Scientist: The target is a STAS/SEC14 domain-containing protein from Anaerolineae.

Its sequence is: MGHSIQWDNEEKTVVFQQYTDTPVKDDLYYLAEESAALLKSVLHTVHLIIDERMIKLTLTSADIKFLEKNVPPNQGVVVVLVNKNDLNYKKFVQNFGQKLAPNAFFQTYFATTPEEARKFLQDHFDVHYP

The starting minibinder is: MLSKEEKLKKYEELLKRFEEIKDNSKDINERADSIQPIAYELFKIAGEDPDIIYEAYLDARNESIDMTYHYVYFVYRWLKDSIEELKEELKQ

Colleague: All structures and binding outcomes here are computed predictions, untested by experiment.

Scientist: Does mutating the binder's Tyr71 to His, in helix 4, make it outperform the starting design?

Colleague: No, it is predicted to underperform. Tyr71 rests against the target's Phe92, and with histidine the binder has no reliable placement. A smaller, more polar ring probably suits that hydrophobic neighbor less well.

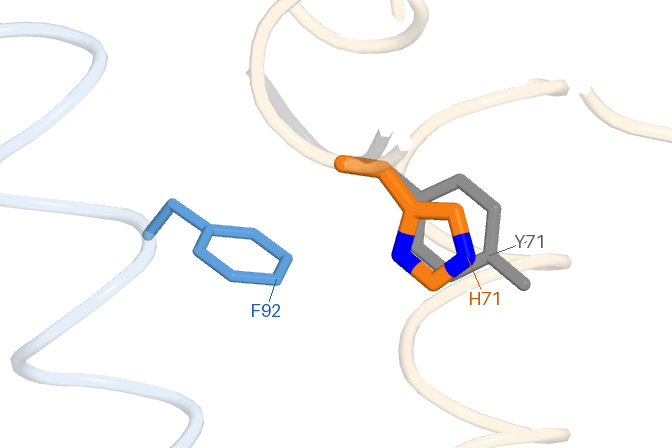
Binder Tyr71 to His beside target Phe92, with the old side chain gray, the new one orange and target residues blue. In every panel, a dashed line is a polar contact in that particular model; the text follows the consensus of the predictions, so the two can differ.

Scientist: Should I expect Phe74 to Asn, also in helix 4, to boost binding?

Colleague: No, expect a steep decline. Phe74 sits against the target's Phe92, Val93 and Phe96. A small polar amide seems a poor cover for this hydrophobic patch, and no convincing complex emerges.

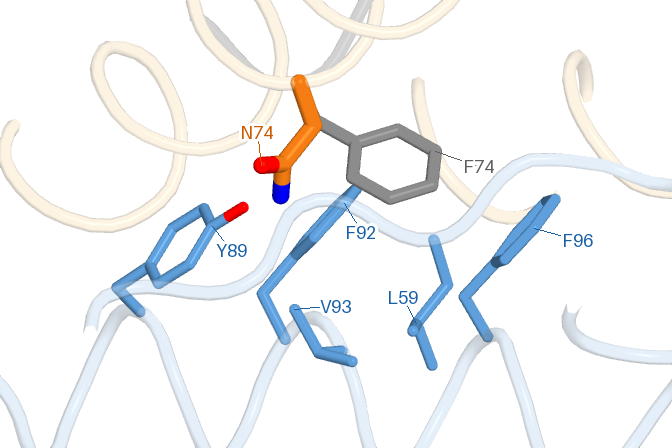
Binder Phe74 to Asn, laid onto the parent's pose near target Phe92, Val93 and Phe96.

Scientist: True or false: with Asp81 to Pro, the binder no longer binds as well as its parent, the best design so far.

Colleague: True, predicted binding is far weaker. Asp81 touches the target's Thr60, and the variant's position is uncertain. Proline lacks a backbone amide hydrogen and may distort helix 4, which carries much of the interface.

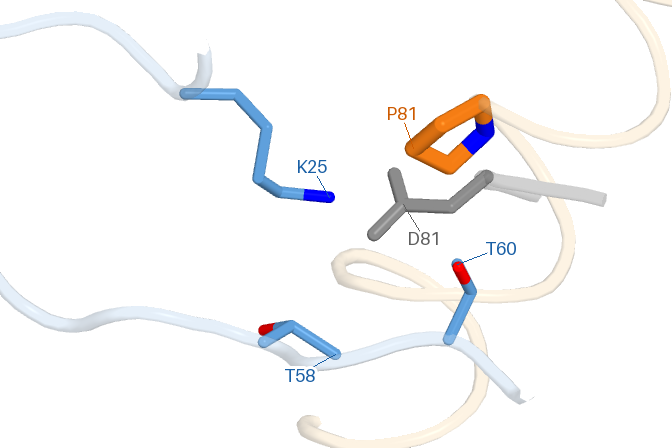
Binder Asp81 to Pro, laid onto the parent's pose near target Lys25, Thr58 and Thr60.

Scientist: Is Asp66 to Ser, early in helix 4, a gain, a loss or neutral?

Colleague: A predicted loss. Asp66 hydrogen-bonds to the target's Asn88. The shorter serine may not reach it, though the modelled complex is too uncertain to tell.

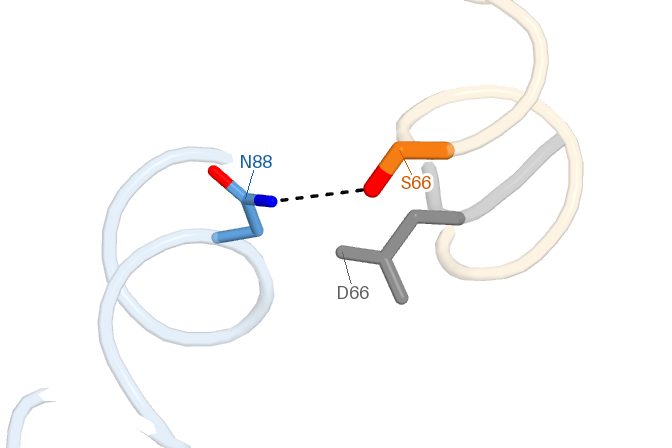
Binder Asp66 to Ser beside target Asn88.

Scientist: How would binding shift with Asp59 to Ser, in helix 3?

Colleague: It is predicted to weaken. Asp59 only grazes the target's Lys99, and the variant cannot be placed reliably, so contacts explain little. Losing a negative charge near that lysine may matter.

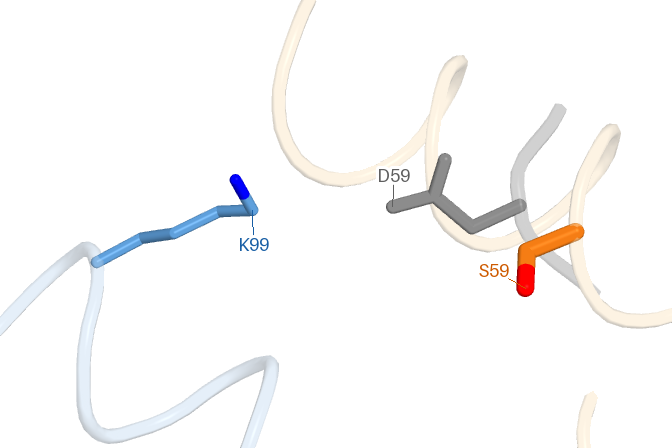
Binder Asp59 to Ser beside target Lys99.

Scientist: Does Trp78 to Thr, in helix 4, outperform the parent?

Colleague: No, it underperforms in the predictions. Trp78 spans the target's Leu59, Thr60, Ser61, Ile64 and Phe96, while the variant finds no clear fit. Threonine is probably too short to replace those contacts with any of its own.

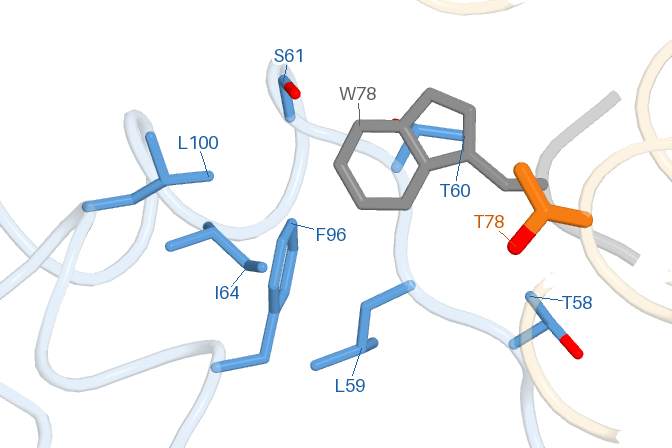
Binder Trp78 to Thr near target Leu59, Thr60, Ser61, Ile64 and Phe96.

Scientist: Should I expect a boost from Met67 to Asn plus Arg77 to Met, both in helix 4?

Colleague: No, expect little change, so the parent stays. Met67 contacts the target's Asn88 and Phe92, whereas asparagine only brushes Phe92. Met77 keeps arginine's contact with target Thr58. Elsewhere, binder His70 gains contact with Phe92 as binder Ala56 loses it, and binder Asp66 loses its hydrogen bond. These changes may offset one another.

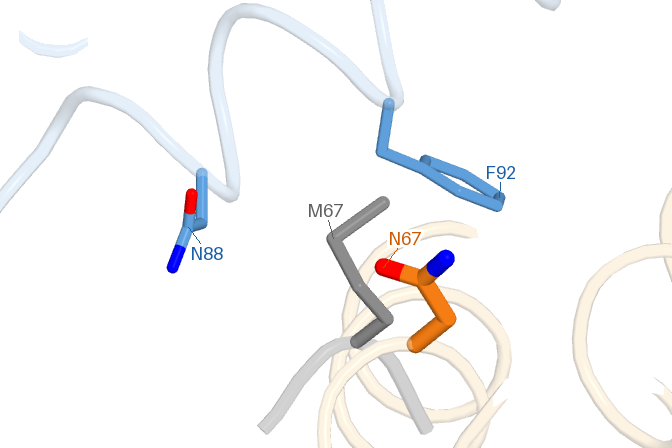
Binder Met67 to Asn near target Asn88 and Phe92.

Scientist: True or false: Phe74 to Trp leaves the binder weaker than the parent.

Colleague: True, it is predicted to bind less well. Tryptophan is aromatic too, yet yields no dependable arrangement against the target's Phe92, Val93 and Phe96. This suggests that size and shape matter as well as hydrophobicity.

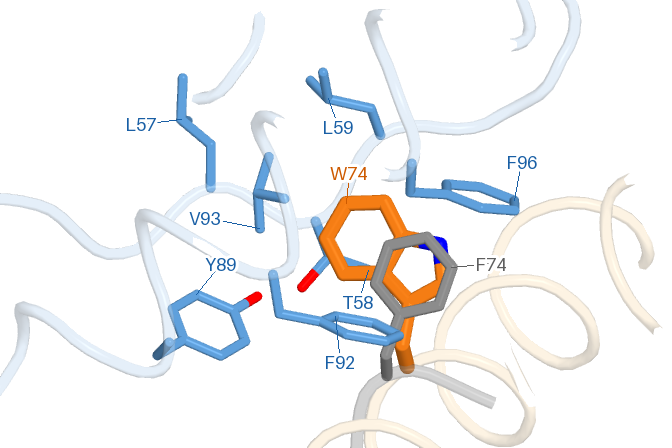
Binder Phe74 to Trp near target Tyr89, Phe92, Val93 and Phe96.

Scientist: Would you label Tyr73 to Phe, in helix 4, gain, loss or neutral?

Colleague: Neutral by prediction, and it is not kept. The ring still meets the target's Tyr89 but leaves its Lys56, while binder Glu85 comes near the like-charged target Asp63. The hydroxyl appears dispensable.

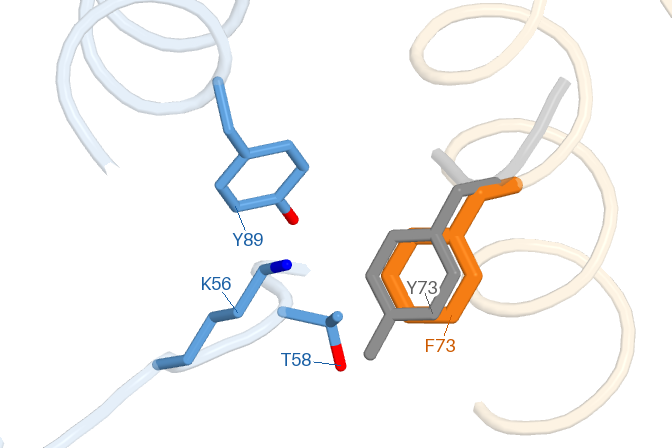
Binder Tyr73 to Phe near target Lys56, Thr58 and Tyr89.

Scientist: How would binding shift with His70 to Ser, in the same helix?

Colleague: It is predicted to strengthen greatly, and this becomes the parent. Histidine lies against the target's Asn88 and Tyr89. Serine hydrogen-bonds to their backbone and touches Tyr89 and Phe92. Its small size probably lets the helices settle closer. Binder Asp66 and Met67 also gain packing against target Asn88 and Lys91, respectively, although binder Trp78 loses target Ile64.

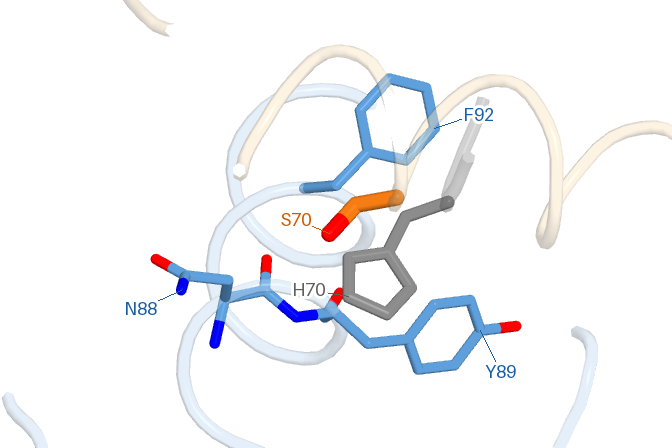
Binder His70 to Ser near target Asn88, Tyr89 and Phe92.

Scientist: Does combining Ile53 to Thr and Glu63 to Asp, in helix 3, with Asp81 to His outperform this parent?

Colleague: No, it is predicted to underperform. In the parent, Ile53 touches target Phe96, Glu63 forms a salt bridge with target Lys91, and Asp81 hydrogen-bonds to target Thr58. The variant sits differently: Thr53 skims target Phe92, Asp63 pairs with target Lys56 but nears the negative target Asp86, and His81 meets target Lys99 and Leu100. No single mutation can be blamed.

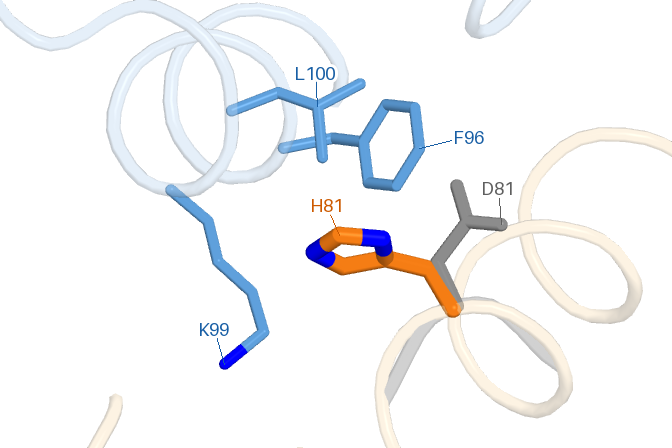
Binder Asp81 to His near target Phe96, Lys99 and Leu100, with the parent laid onto the new pose.

Scientist: Should I expect Asp59 to Asn with Phe74 to Ala to boost binding?

Colleague: No, expect a large decline. In this parent, Asp59 forms a salt bridge with target Lys99, and Phe74 nestles among target Tyr89, Phe92, Val93 and Phe96. The variant has no credible placement, and losing either the charge or the ring could contribute.

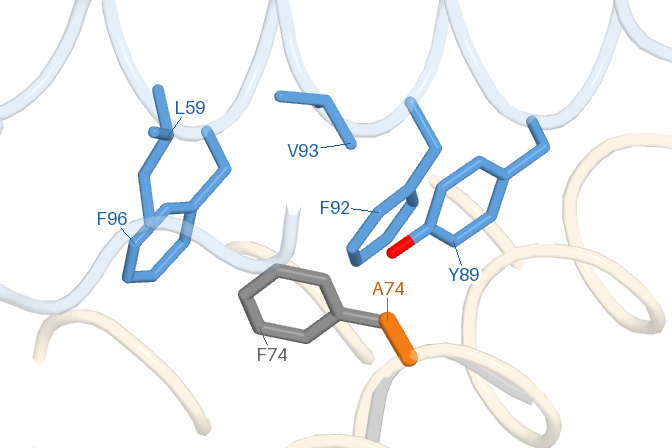
Binder Phe74 to Ala, laid onto the parent's pose near target Tyr89, Phe92, Val93 and Phe96.

Scientist: True or false: binding falls with Glu55 to Asp, in helix 3, plus Tyr71 to Ile and Phe74 to Leu.

Colleague: True, predicted binding falls sharply. Glu55 hardly reaches target Lys99, so replacing both rings beside target Phe92 with aliphatic side chains is the likelier cause. The trial does not separate the mutations, however, and the resulting geometry is uncertain.

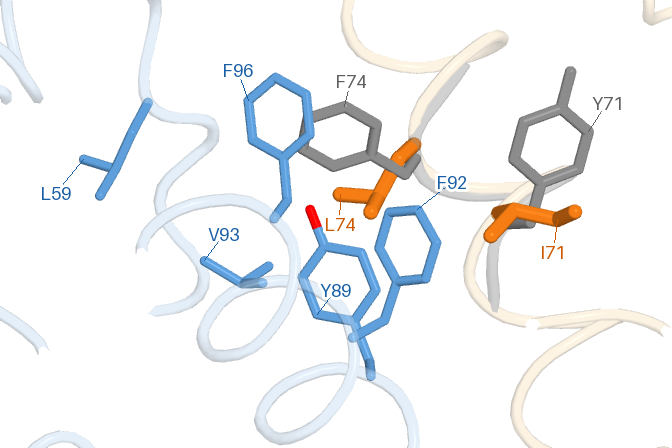
Binder Phe74 to Leu and Tyr71 to Ile, laid onto the parent's pose near target Tyr89, Phe92, Val93 and Phe96.

Scientist: Gain, loss or neutral for Glu48 to Ala, in a binder loop?

Colleague: A computed loss. Glu48 touches and hydrogen-bonds to the target's Ser61. Alanine makes no lasting contact, presumably because it lacks both the reach and the polar tip.

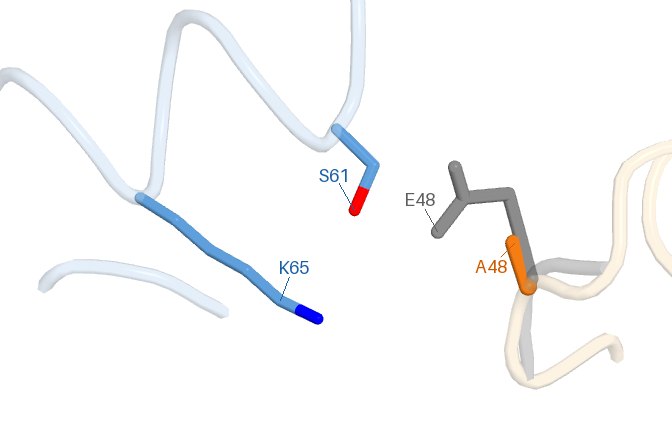
Binder Glu48 to Ala near target Ser61 and Lys65.

Scientist: How would binding shift with Ile53 to Gln and Trp78 to Met?

Colleague: It is expected to weaken greatly. Both original residues touch the target's Phe96, and Trp78 also meets its Thr60. Thinning the hydrophobic cover over Phe96 may be responsible, but the variant gives no trustworthy complex to check.

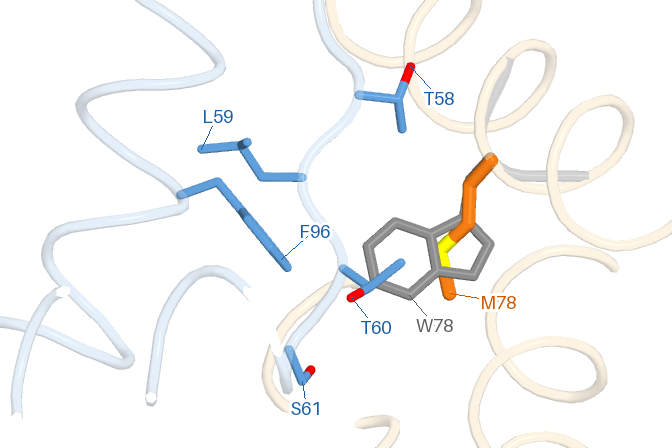
Binder Trp78 to Met, laid onto the parent's pose near target Thr60, Ser61 and Phe96.

Scientist: Does Ala56 to Ser, in helix 3, with Tyr73 to Gln outperform the parent?

Colleague: Yes, it is predicted to outperform, and both mutations carry forward. Ser56 keeps alanine's contact with target Phe92, while Gln73 keeps target Tyr89 and gives up target Lys56. Binder Asp59 gains a hydrogen bond to target Asn95, and binder Arg77 reaches Tyr89. The benefit may come from these neighboring adjustments, and neither mutation earns credit alone.

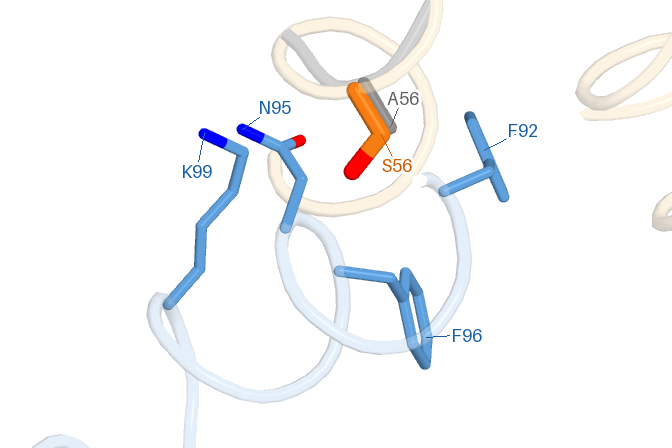
Binder Ala56 to Ser near target Phe92, Asn95, Phe96 and Lys99.

Scientist: Should I expect a boost from Tyr71 to Phe?

Colleague: No, expect about the same binding, so Tyr71 stays. Either ring leans against the target's Phe92. Given the histidine result, a hydrophobic six-membered ring seems to matter more than the hydroxyl.

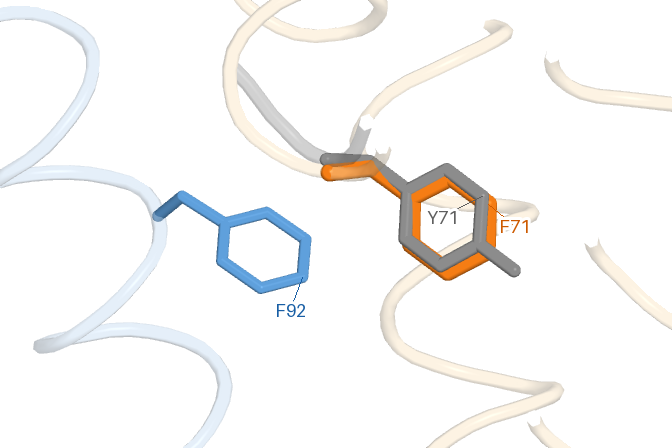
Binder Tyr71 to Phe beside target Phe92.

Scientist: True or false: Phe43 to Met, in helix 2, binds less well than the parent.

Colleague: False, predicted binding improves, making this the parent. Both side chains touch target Phe96. Binder Ser56 now also meets Phe96 and hydrogen-bonds to target Asn95, and binder Arg77 bonds to the backbone of target Lys56. In exchange, the binder's Ser70 and Trp78 lose packing against target Phe92 and Leu59, respectively, and its Asp81 loses the bond to target Thr58. Flexible methionine may let the surrounding interface settle better.

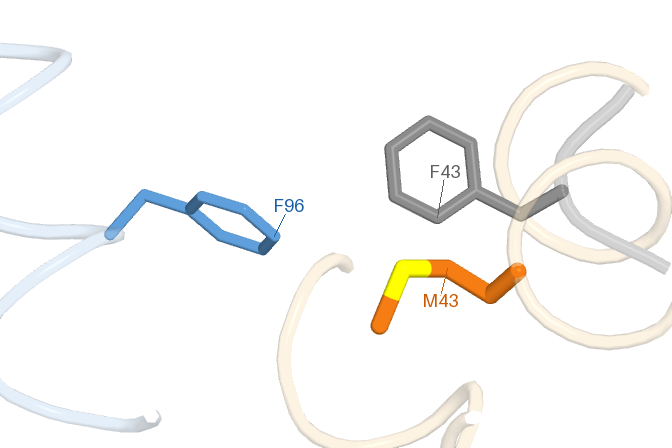
Binder Phe43 to Met beside target Phe96.

Scientist: How would you label Ile52 to Leu, in helix 3, with Arg77 to Tyr and Trp78 to Glu: gain, loss or neutral?

Colleague: A predicted gain, and all three are kept. Leu52 retains the target's Lys99 and Leu100 but leaves its Phe96. Tyr77 gives up the backbone bond to target Lys56 and lies against target Thr58 and Tyr89. Glu78 also leaves Phe96, but stays against target Thr60 and Ser61 and hydrogen-bonds to the latter's side chain and backbone. Binder Met43 moves from Phe96 to Ser61, and binder Ile53 gains target Phe92. Glutamate plausibly reaches polar partners that threonine cannot, though its contribution is not isolated.

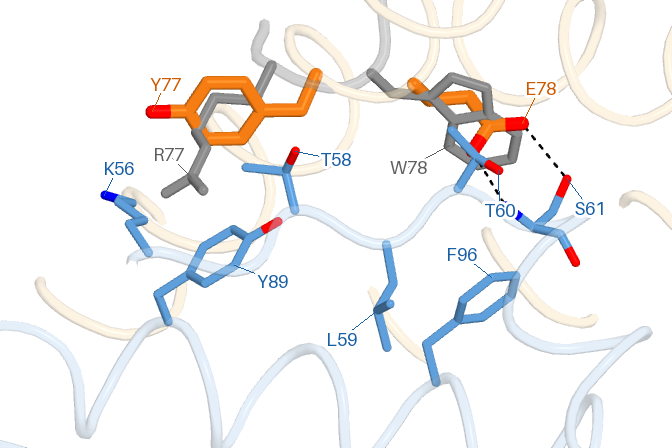
Binder Arg77 to Tyr and Trp78 to Glu near target Thr58, Thr60, Ser61 and Tyr89.

Scientist: Which design is best overall?

Colleague: This one, predicted to bind far better than the start. It carries Phe43 to Met, Ile52 to Leu, Ala56 to Ser, His70 to Ser, Tyr73 to Gln, Arg77 to Tyr and Trp78 to Glu.

Its sequence is: MLSKEEKLKKYEELLKRFEEIKDNSKDINERADSIQPIAYELMKIAGEDPDLIYESYLDARNESIDMTYSYVQFVYYELKDSIEELKEELKQ

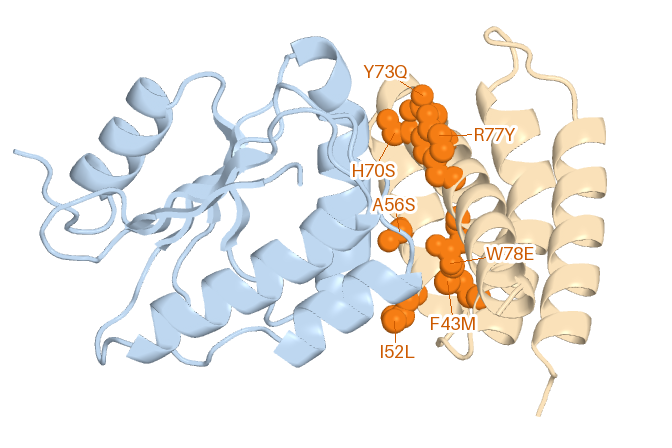
The final complex, with the target pale blue, the binder pale orange and side chains that differ from the start as orange spheres.

Scientist: What does this target want from a binder?

Colleague: The predictions favor hydrophobic cover over the target's Phe92 and Phe96, supplied by the binder's Phe74, Tyr or Phe at 71, and Ile53 alongside. Serine at binder position 70, bonding to the target's backbone, gives the largest gain from a single mutation, and methionine is preferred to phenylalanine at 43.

Around that core, they favor polar side chains that reach their partners: Glu48 near target Ser61 and Lys65, Asp59 by target Asn95 and Lys99, and Asp66 by target Asn88. The binder's Leu52, Ser56, Gln73, Tyr77 and Glu78 are supported only in combination.

They disfavor replacing the binder's Phe74, even with a larger ring, putting histidine at 71 or proline at 81, and cutting positions 48, 59, 66 or 78 back to short side chains.